# An antibody Fv against a Halorientalis output domain protein

The target is a halobacterial output domain-containing protein from Halorientalis: MADESISYALVRKVAAEKEVDPAALTPLHDVIDPDALESMFDDTGGSVLRNGHVSFDYEGFTVEIDHERSVSLRANHDDG

The starting design is an antibody Fv: VH: EVTLKESGPALVKPTQTLTLTCTFSGFSLSTNGIAVGWIRQPPGKALEWLANINWNGRKRYNPSLKNRLTISKDTSKNQVVLTMTNMDPVDTATYYCARRDLQAFDVWGQGTMVTVSS VL: DIQMTQSPSSLSASVGDRVTITCLASEDVLNVLAWYQQKPGKAPKLLIYAASTLQSGVPSRFSGSGSGTDYTLTISSLQPEDFATYYCQQTFMTPLTFGGGTKVEIK

Predicted starting complex, target first:
């Protein structure tokens, strides 16, 4: 199976979690550079990420992406 | 009412730097999900996206022009500024600023025609 | 980069005709697609966003459909004020690319 891009996987996972159409989300490129995100997992950039992860906020979640391209979402609760 | 208006020179010589200002009213660029972008259109040609600056200050550029473009904002003045270096006659176009509200450019300025010629 | 291929590049139609314009994306844009109308000498006007959502104030004869890579703008009954050039745009990934445009002329 060809790997799905991290940007597509991330947007689909967030949309599924929120039960909305992907088009209802804030554009990912408003929050992070999708090309930069994809390039962090290229062979040329992979050594820095072998032991770490990328983390940022998107759509009310803390998004975490590990060195194996696994996307995790943790809800940012707002008791307001 | 939301409005945007482009201002800058109508005529620029080749190699000069173009500076365009977008002055807007009726919305805040601090509102989550809001961006202001620049789009150009050569006479009789299609629209081409140039750059965006969004509410959290992130900037995005068309990679085909990335080393020539700089976008910035002054939220207190309701202004966004685009600078484009090393102008060439092929850059002759109408330049628009527009608000992007989440998914699309929903309000556009009237555009300003910039001619690049000796 | 996601290329948007719009067809036809131009068409002629009569008032009352049903008009369809297609937009093909080189990659899935997840319905993050807009349609604009542009009349000569004027700025573009947003018609449809999110592939199928009609912008406020736009007549209901305009509709958008499609998913994945294939999107369509339909004008159900063409009116004299609808002659214009129409553009699709994806805003899923930068660069935020437009289609080449479709010029609609009234016979």
């Amino acid at each position: 199976m060809a790997d799905e891009s991290i940007s597509y996987a991330l947007v689909r996972k967030v949309a599924a979690e929120k039960e909305v159409d992907p088009a209802a989300l804030t554009p990912l490129h408003d929050v992070i550079d999708p090309d930069a995100l994809e390039s962090m997992f290229d062979d040329t950039g992979g050594s820095v990420l072998r032991n770490g992860h990328v983390s940022f906020d998107y759509e009310g979640f803390t998004v975490e992406i590990d060195h194996e391209r696994s996307v995790s979402l943790r809800a940012n609760h707002d008791d307001g | 009412e939301v409005t945007l208006k482009e201002s800058g020179p109508a005529l620029v010589k080749p190699t000069q730097t173009l500076t365009l200002t977008c002055t807007f009213s009726g919305f805040s660029l601090s509102t989550n999900g809001i961006a202001v972008g620049w789009i150009r259109q050569p006479p009789g040609k299609a629209l081409e996206w140039l750059a965006n600056i969004n509410w959290n200050g992130r900037k995005r550029y068309n990679p085909s022009l990335k080393n020539r473009l700089t976008i910035s904002k002054d939220t207190s003045k309701n202004q966004v500024v685009l600078t484009m270096t090393n102008m060439d006659p092929v850059d002759t176009a109408t330049y628009y600023c527009a608000r992007r509200d989440l998914q699309a450019f929903d309000v556009w300025g009237q555009g300003t025609m910039v001619t690049v010629s000796s | 980069d996601i290329q948007m291929t719009q067809s036809p590049s131009s068409l002629s139609a009569s008032v009352g005709d049903r008009v369809t314009i297609t937009c093909l994306a080189s990659e899935d844009v997840l319905n993050v697609l807009a349609w604009y109308q542009q009349k000569p000498g004027k700025a573009p006007k947003l018609l449809i966003y999110a592939a199928s959502t009609l912008q406020s104030g736009v007549p209901s004869r305009f509709s958008g459909s499609g998913s994945g890579t294939d999107y369509t703008l339909t004008i159900s009954s063409l009116q004299p004020e609808d002659f214009a050039t129409y553009y699709c745009q994806q805003t899923f990934m930068t660069p935020l690319t437009f289609g080449g445009g479709t010029k609609v002329e009234i016979k």

The site includes target residues Y8, V11 and R12, which are helical, and much of the stretch from D21 to D33. There, P22 to A24 and H29 to V31 are also helical, with loop residues between and around them.

Binder residues carry H: for the heavy chain or L: for the light chain, and target residues have no prefix. Numbering is sequential along each chain and follows no antibody scheme. Every structure and every effect on binding described here is computed, not measured.

Each step makes a mutation in the best design so far and is compared with that design. At first this is the starting Fv, which has no reliably predicted position on the target.

## CDR-L1 and the heavy-chain loops

Step 1. Would dropping L:L30W from the panel mean missing a better binder?

Result: No, predicted binding declines. The mutation replaces a leucine in CDR-L1 with the much bulkier tryptophan. Neither version can be placed on the target with confidence, so contacts cannot explain the difference. The leucine stays.

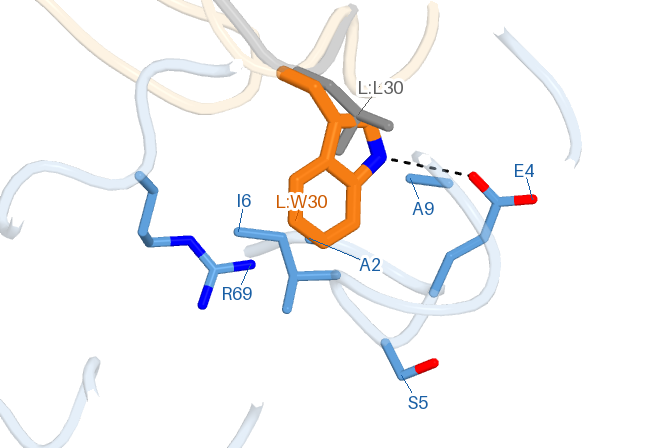
L:L30W, with the old binder laid onto the new pose, shows the old side chain in gray, the new one in orange and target residues A2, E4, S5, I6, A9 and R69 in blue. The close-ups each come from a single predicted structure, whose polar contacts are dashed; the discussion ignores those that don't recur across predictions.

Step 2. Should H:G33N go into the affinity-maturation round?

Result: Yes, it is predicted to boost binding greatly. Glycine offers no side chain at this CDR-H1 position, whereas asparagine has an amide, and the complex now takes a definite pose in which H:N33 hydrogen-bonds to target T26. A short polar side chain suits a threonine partner, and the bond may help fix the Fv in place, though replacing glycine could also stiffen the loop. The mutation is carried forward.

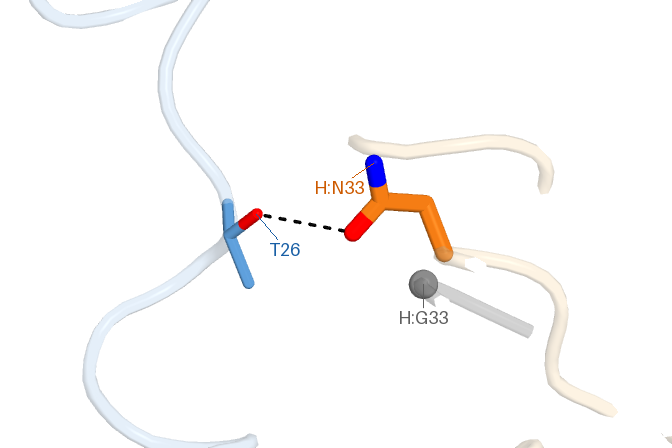
H:G33N is shown with target residue T26.

Step 3. What does H:Q103L do to target engagement?

Result: Engagement is predicted to be far weaker. In CDR-H3, H:Q103 hydrogen-bonds to the backbone of target L25 and rests against P27. With leucine, the Fv has no dependable pose. One possible reason is that a fairly large, wholly nonpolar side chain sits poorly beside polar backbone groups. The mutation is set aside.

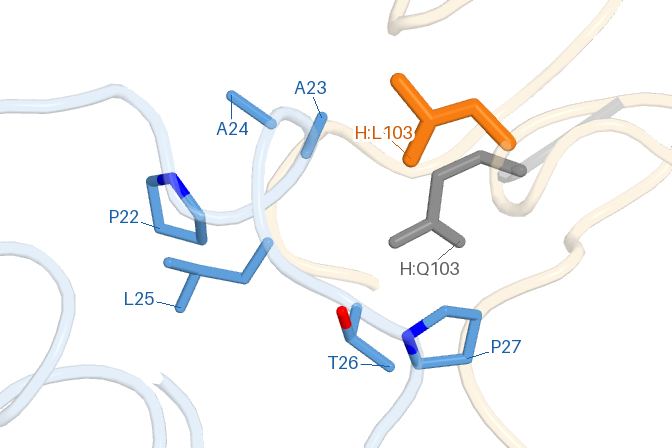
H:Q103L, laid onto the earlier design's pose, is shown with target residues P22 to P27.

Step 4. I'm tempted to drop H:N54D. Would I miss a better binder?

Result: No, drop it, as computed binding falls steeply. H:N54 in CDR-H2 lies against target D30 and hydrogen-bonds to it. Aspartate has nearly the same shape, but it lacks the amide's hydrogen-bond donor and brings a negative charge up to another one. That repulsion is the likely reason the variant cannot be placed reliably. The asparagine stays.

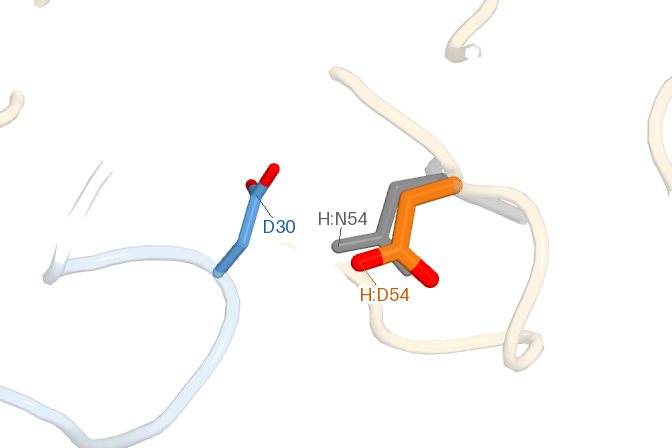
H:N54D is shown with target residue D30.

## The light chain around Y8 and H29

Step 5. Does L:T91Q belong in the affinity-maturation round?

Result: No, it is predicted to undermine binding. This CDR-L3 residue hydrogen-bonds to target H29 through its own backbone, and glutamine keeps that bond. Elsewhere, L:L96 loses its contact with H29, while H:Q103 gains a hydrogen bond to the backbone of A23. The longer side chain may be harder to accommodate, but these mixed changes do not clearly explain the decline. Threonine is retained.

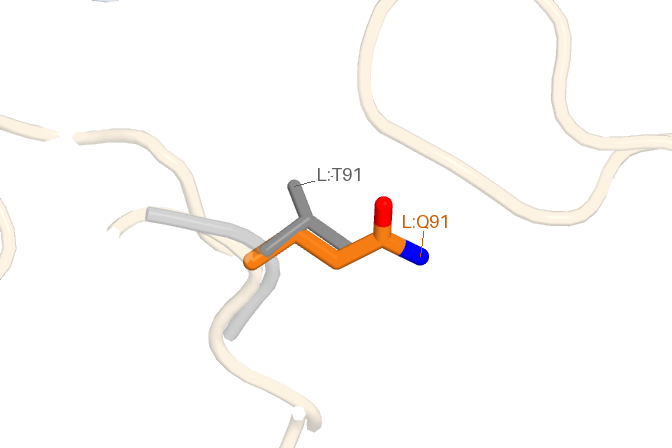
L:T91Q is shown with no target residue close enough to be drawn.

Step 6. What is the consequence of L:E27S for target engagement?

Result: Probably none, as predicted binding is about the same. L:E27 in CDR-L1 hydrogen-bonds to target Y8, which the shorter serine only grazes. The hydrogen bond from L:N31 to target D21 also disappears. This suggests that neither bond contributes much, perhaps because water can satisfy the same groups. The best design so far keeps its glutamate.

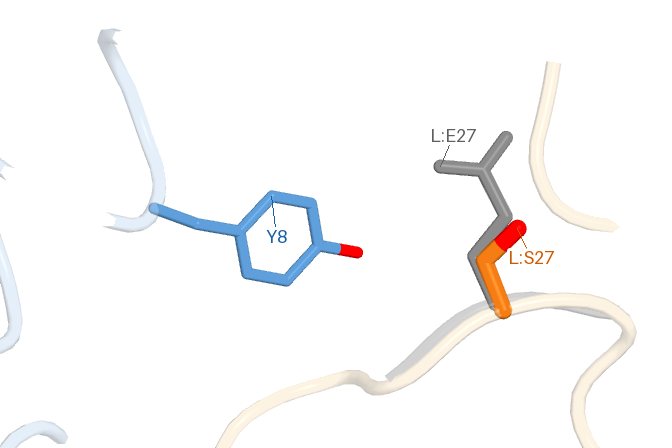
L:E27S is shown with target residue Y8.

Step 7. Would leaving out L:F92Y mean missing a better binder?

Result: No, binding is predicted to be far worse. L:F92 in CDR-L3 sets its ring against target Y8 and V11, a largely hydrophobic surface. Tyrosine adds only a hydroxyl, yet the modelled pose becomes uncertain. The hydroxyl may land where it has no room or no polar partner, although there is no reliable structure to confirm this. Phenylalanine stays.

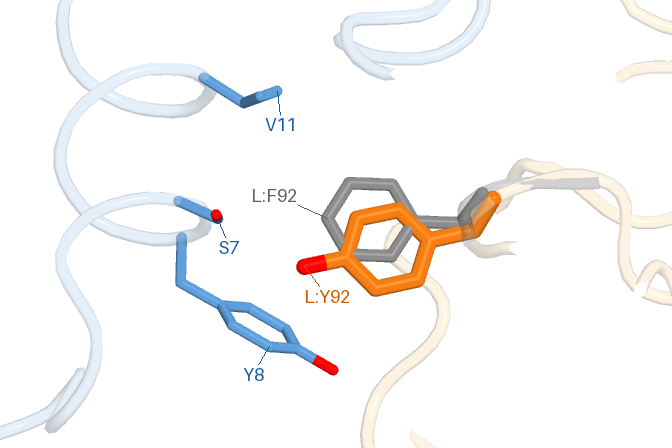
L:F92Y, laid onto the earlier design's pose, is shown with target residues S7, Y8 and V11.

Step 8. Should L:M93L go into the affinity-maturation round?

Result: It is optional, since predicted binding is essentially unaffected. L:M93 in CDR-L3 leans on target Y8. Leucine keeps that contact and also meets P34. The two hydrophobic side chains are similar in size and appear to do the same job, with no evident benefit from the added contact. The mutation is not carried forward.

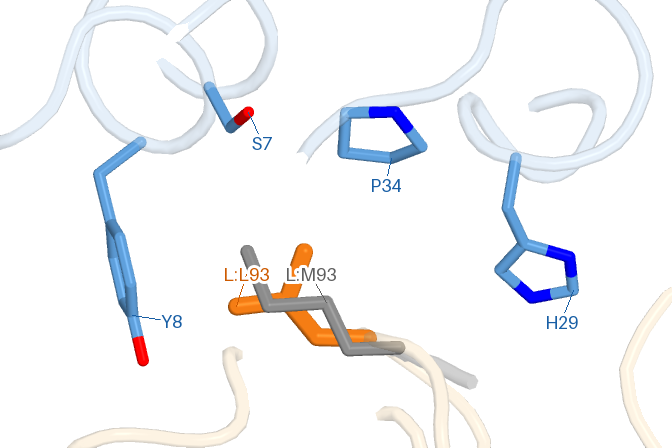
L:M93L is shown with target residues S7, Y8, H29 and P34.

## CDR-H3 and the stretch from A23 to D30

Step 9. How does H:R100K affect target engagement?

Result: Weaker engagement is predicted. H:R100 in CDR-H3 forms a salt bridge with target D30, and so does lysine, but the surrounding contacts change. H:N54 loses its hydrogen bond to D30, and H:Q103 lets go of P27 and the L25 backbone, bonding to the A23 backbone instead. Charge alone seems insufficient here: arginine's longer reach and flat guanidinium group may hold D30 in a way that suits the neighboring residues. Arginine is retained.

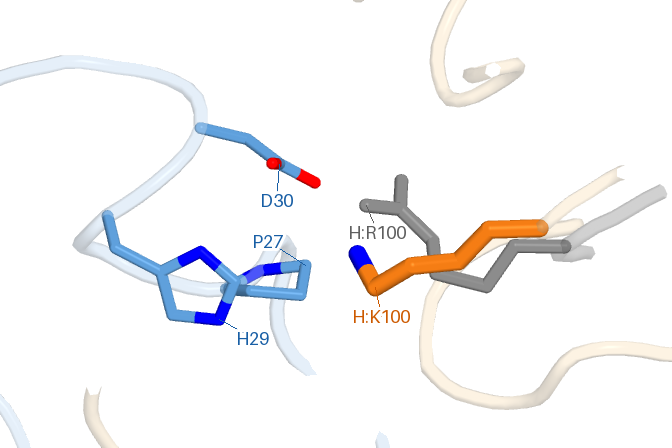
H:R100K is shown with target residues P27, H29 and D30.

Step 10. If I drop H:L102D from the panel, do I miss a better binder?

Result: No, predicted binding declines sharply. H:L102 in CDR-H3 makes a nonpolar contact with target A24, and the aspartate variant has no trustworthy pose. An alanine methyl group cannot compensate a carboxylate for the water it loses on burial, which probably accounts for the result. The leucine stays.

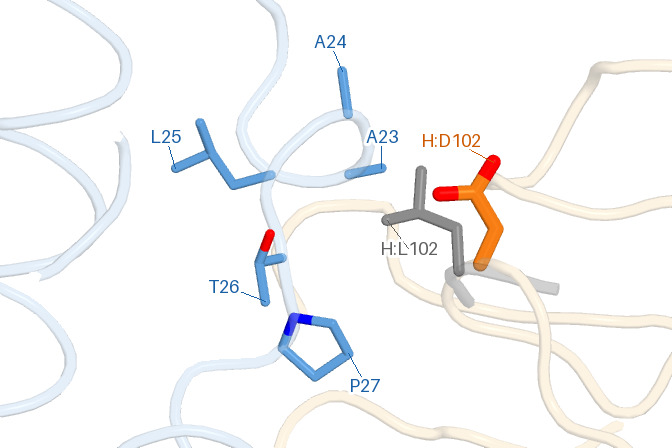
H:L102D is shown with target residues A23 to P27.

Step 11. Does H:Q103T belong in the affinity-maturation round?

Result: Yes, it is predicted to improve binding. Threonine gives up glutamine's hydrogen bond to the target's L25 backbone and its close contact with P27, and only brushes A23, L25 and P27. The contacts therefore do not explain the gain. Taken with leucine's poor showing in step 3, the result suggests that the bond is dispensable and that a small, polar side chain fits this part of CDR-H3 more easily. The mutation joins H:G33N in the best design so far.

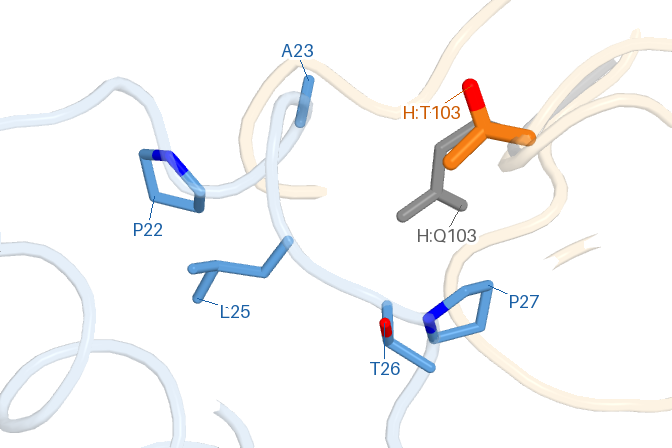
H:Q103T is shown with target residues P22, A23, L25, T26 and P27.

## CDR-H2 and the light-chain loops

Step 12. What does H:R60S do to target engagement?

Result: Much weaker engagement is expected. H:R60 in CDR-H2 hydrogen-bonds to the backbone of target H29 and lies alongside D33, placing a positive charge near an acidic residue. Serine is uncharged and probably too short to reach either partner, and the variant has no well-defined pose. Arginine stays.

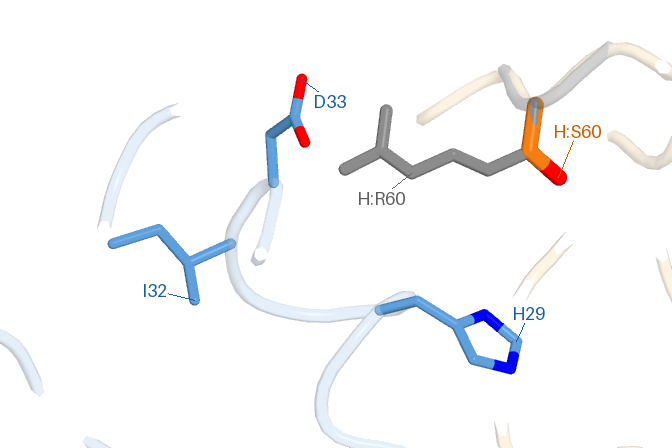
H:R60S, laid onto the earlier design's pose, is shown with target residues H29, I32 and D33.

Step 13. With H:G33N + H:Q103T now in place, would dropping L:L30W mean missing a better binder?

Result: No, computed binding is far worse. In this design, L:L30 of CDR-L1 nestles among target Y8, V11, R12 and P22. With tryptophan, the Fv can no longer be placed with confidence. The large, rigid indole probably overfills a space that suits leucine, and the outcome agrees in direction with step 1. Leucine is kept again.

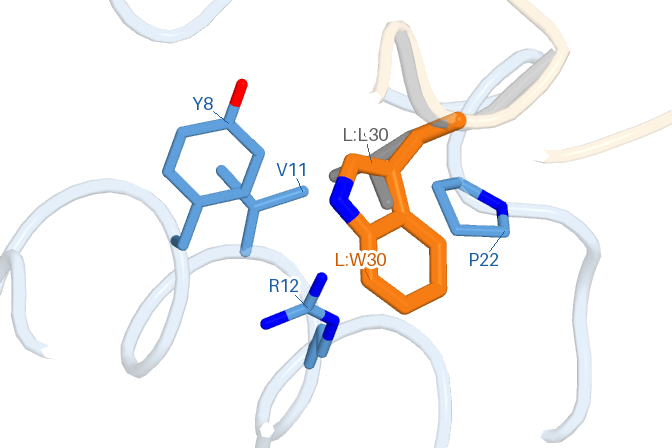
L:L30W, laid onto the earlier design's pose, is shown with target residues Y8, V11, R12 and P22.

Step 14. Should H:R58L go into the affinity-maturation round?

Result: Yes, modelled binding improves. H:R58 in CDR-H2 touches target V31 and hydrogen-bonds to its backbone. Leucine loses that bond but sits against both D30 and V31. Nearby, H:N56 loses its hydrogen bond to the D30 backbone. A compact hydrophobic side chain beside the valine may be worth more than these bonds, since it is less costly to immobilize and strip of water than arginine. The mutation is carried forward.

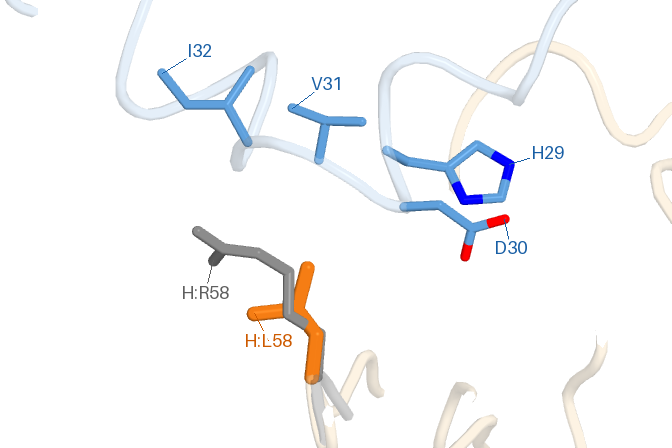
H:R58L is shown with target residues H29, D30, V31 and I32.

Step 15. What is the consequence of L:F92W for target engagement?

Result: Little or no change is predicted. Tryptophan preserves this CDR-L3 position's contacts with target Y8 and V11, reaches S7 and adds a hydrogen bond to Y8, all without a clear gain. Because a larger ring is tolerated, tyrosine's trouble in step 7 more likely comes from its hydroxyl than from overall size. Phenylalanine remains.

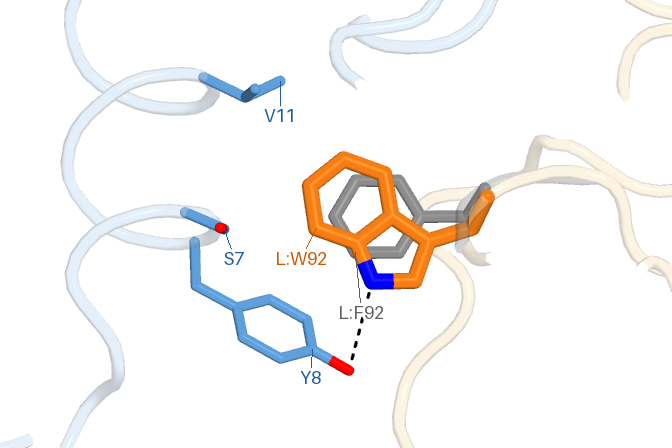
L:F92W is shown with target residues S7, Y8 and V11.

Step 16. I'm tempted to drop L:T91S. Would I miss a better binder?

Result: No, it is predicted to bind about the same. Serine keeps the hydrogen bond from the CDR-L3 backbone to target H29, while L:L96 loses contact with H29. The same loss accompanies glutamine in step 5, so it is unlikely to explain that decline by itself. A preference for a small side chain at L:91 fits both results. Threonine stays.

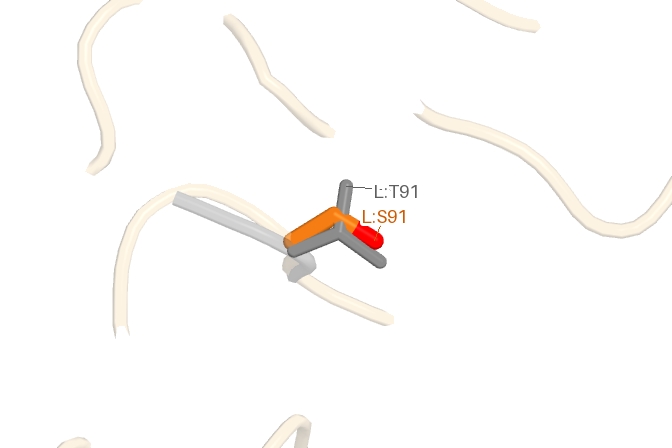
L:T91S is shown with no target residue near enough to be drawn.

## The whole interface

The best design overall carries H:G33N + H:Q103T + H:R58L. It has a confidently modelled interface and is predicted to bind far better than the start.

Its sequence is: VH: EVTLKESGPALVKPTQTLTLTCTFSGFSLSTNNIAVGWIRQPPGKALEWLANINWNGLKRYNPSLKNRLTISKDTSKNQVVLTMTNMDPVDTATYYCARRDLTAFDVWGQGTMVTVSS VL: DIQMTQSPSSLSASVGDRVTITCLASEDVLNVLAWYQQKPGKAPKLLIYAASTLQSGVPSRFSGSGSGTDYTLTISSLQPEDFATYYCQQTFMTPLTFGGGTKVEIK

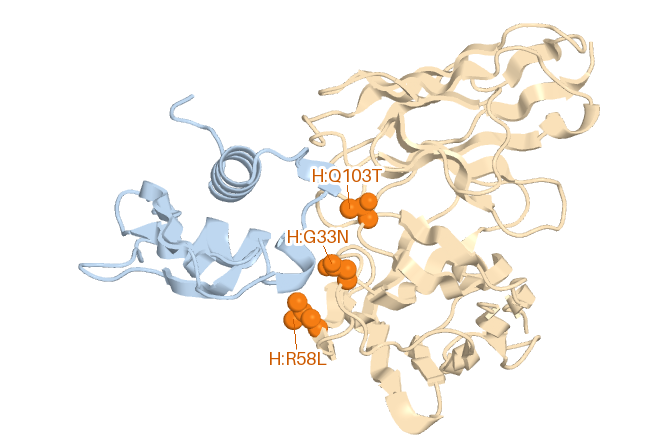
The final complex is shown with the target in pale blue, the binder in pale orange and the side chains that differ from the start as orange spheres.

What does this target want from a binder?

Along the target's A24 to D33 stretch, the predictions favor hydrogen-bond donors and positive charge from the heavy chain. H:N33 pairs with T26, H:N54 and H:R100 converge on D30, and H:R60 reaches the backbone of H29 and I32 beside D33. Hydrophobic side chains accompany these polar contacts, with H:L102 on A24, H:L58 on D30 and V31, and the untested H:W55 on T26 and D30. At H:103, the small, polar threonine is favored even though it hardly meets the target.

Around target Y8 and V11, the predictions favor closely fitted hydrophobic groups from the light chain: leucine at L:30, and phenylalanine or tryptophan at L:92. L:91 binds H29 through its backbone and does best with threonine or serine. There is some freedom at L:27, which accepts serine, and at L:93, which accepts leucine.

The predictions argue against aspartate at H:54 or H:102, shortening H:R60 to serine, exchanging H:R100 for lysine, and returning H:33 to glycine. They also disfavor leucine at H:103, tryptophan at L:30, glutamine at L:91 and tyrosine at L:92.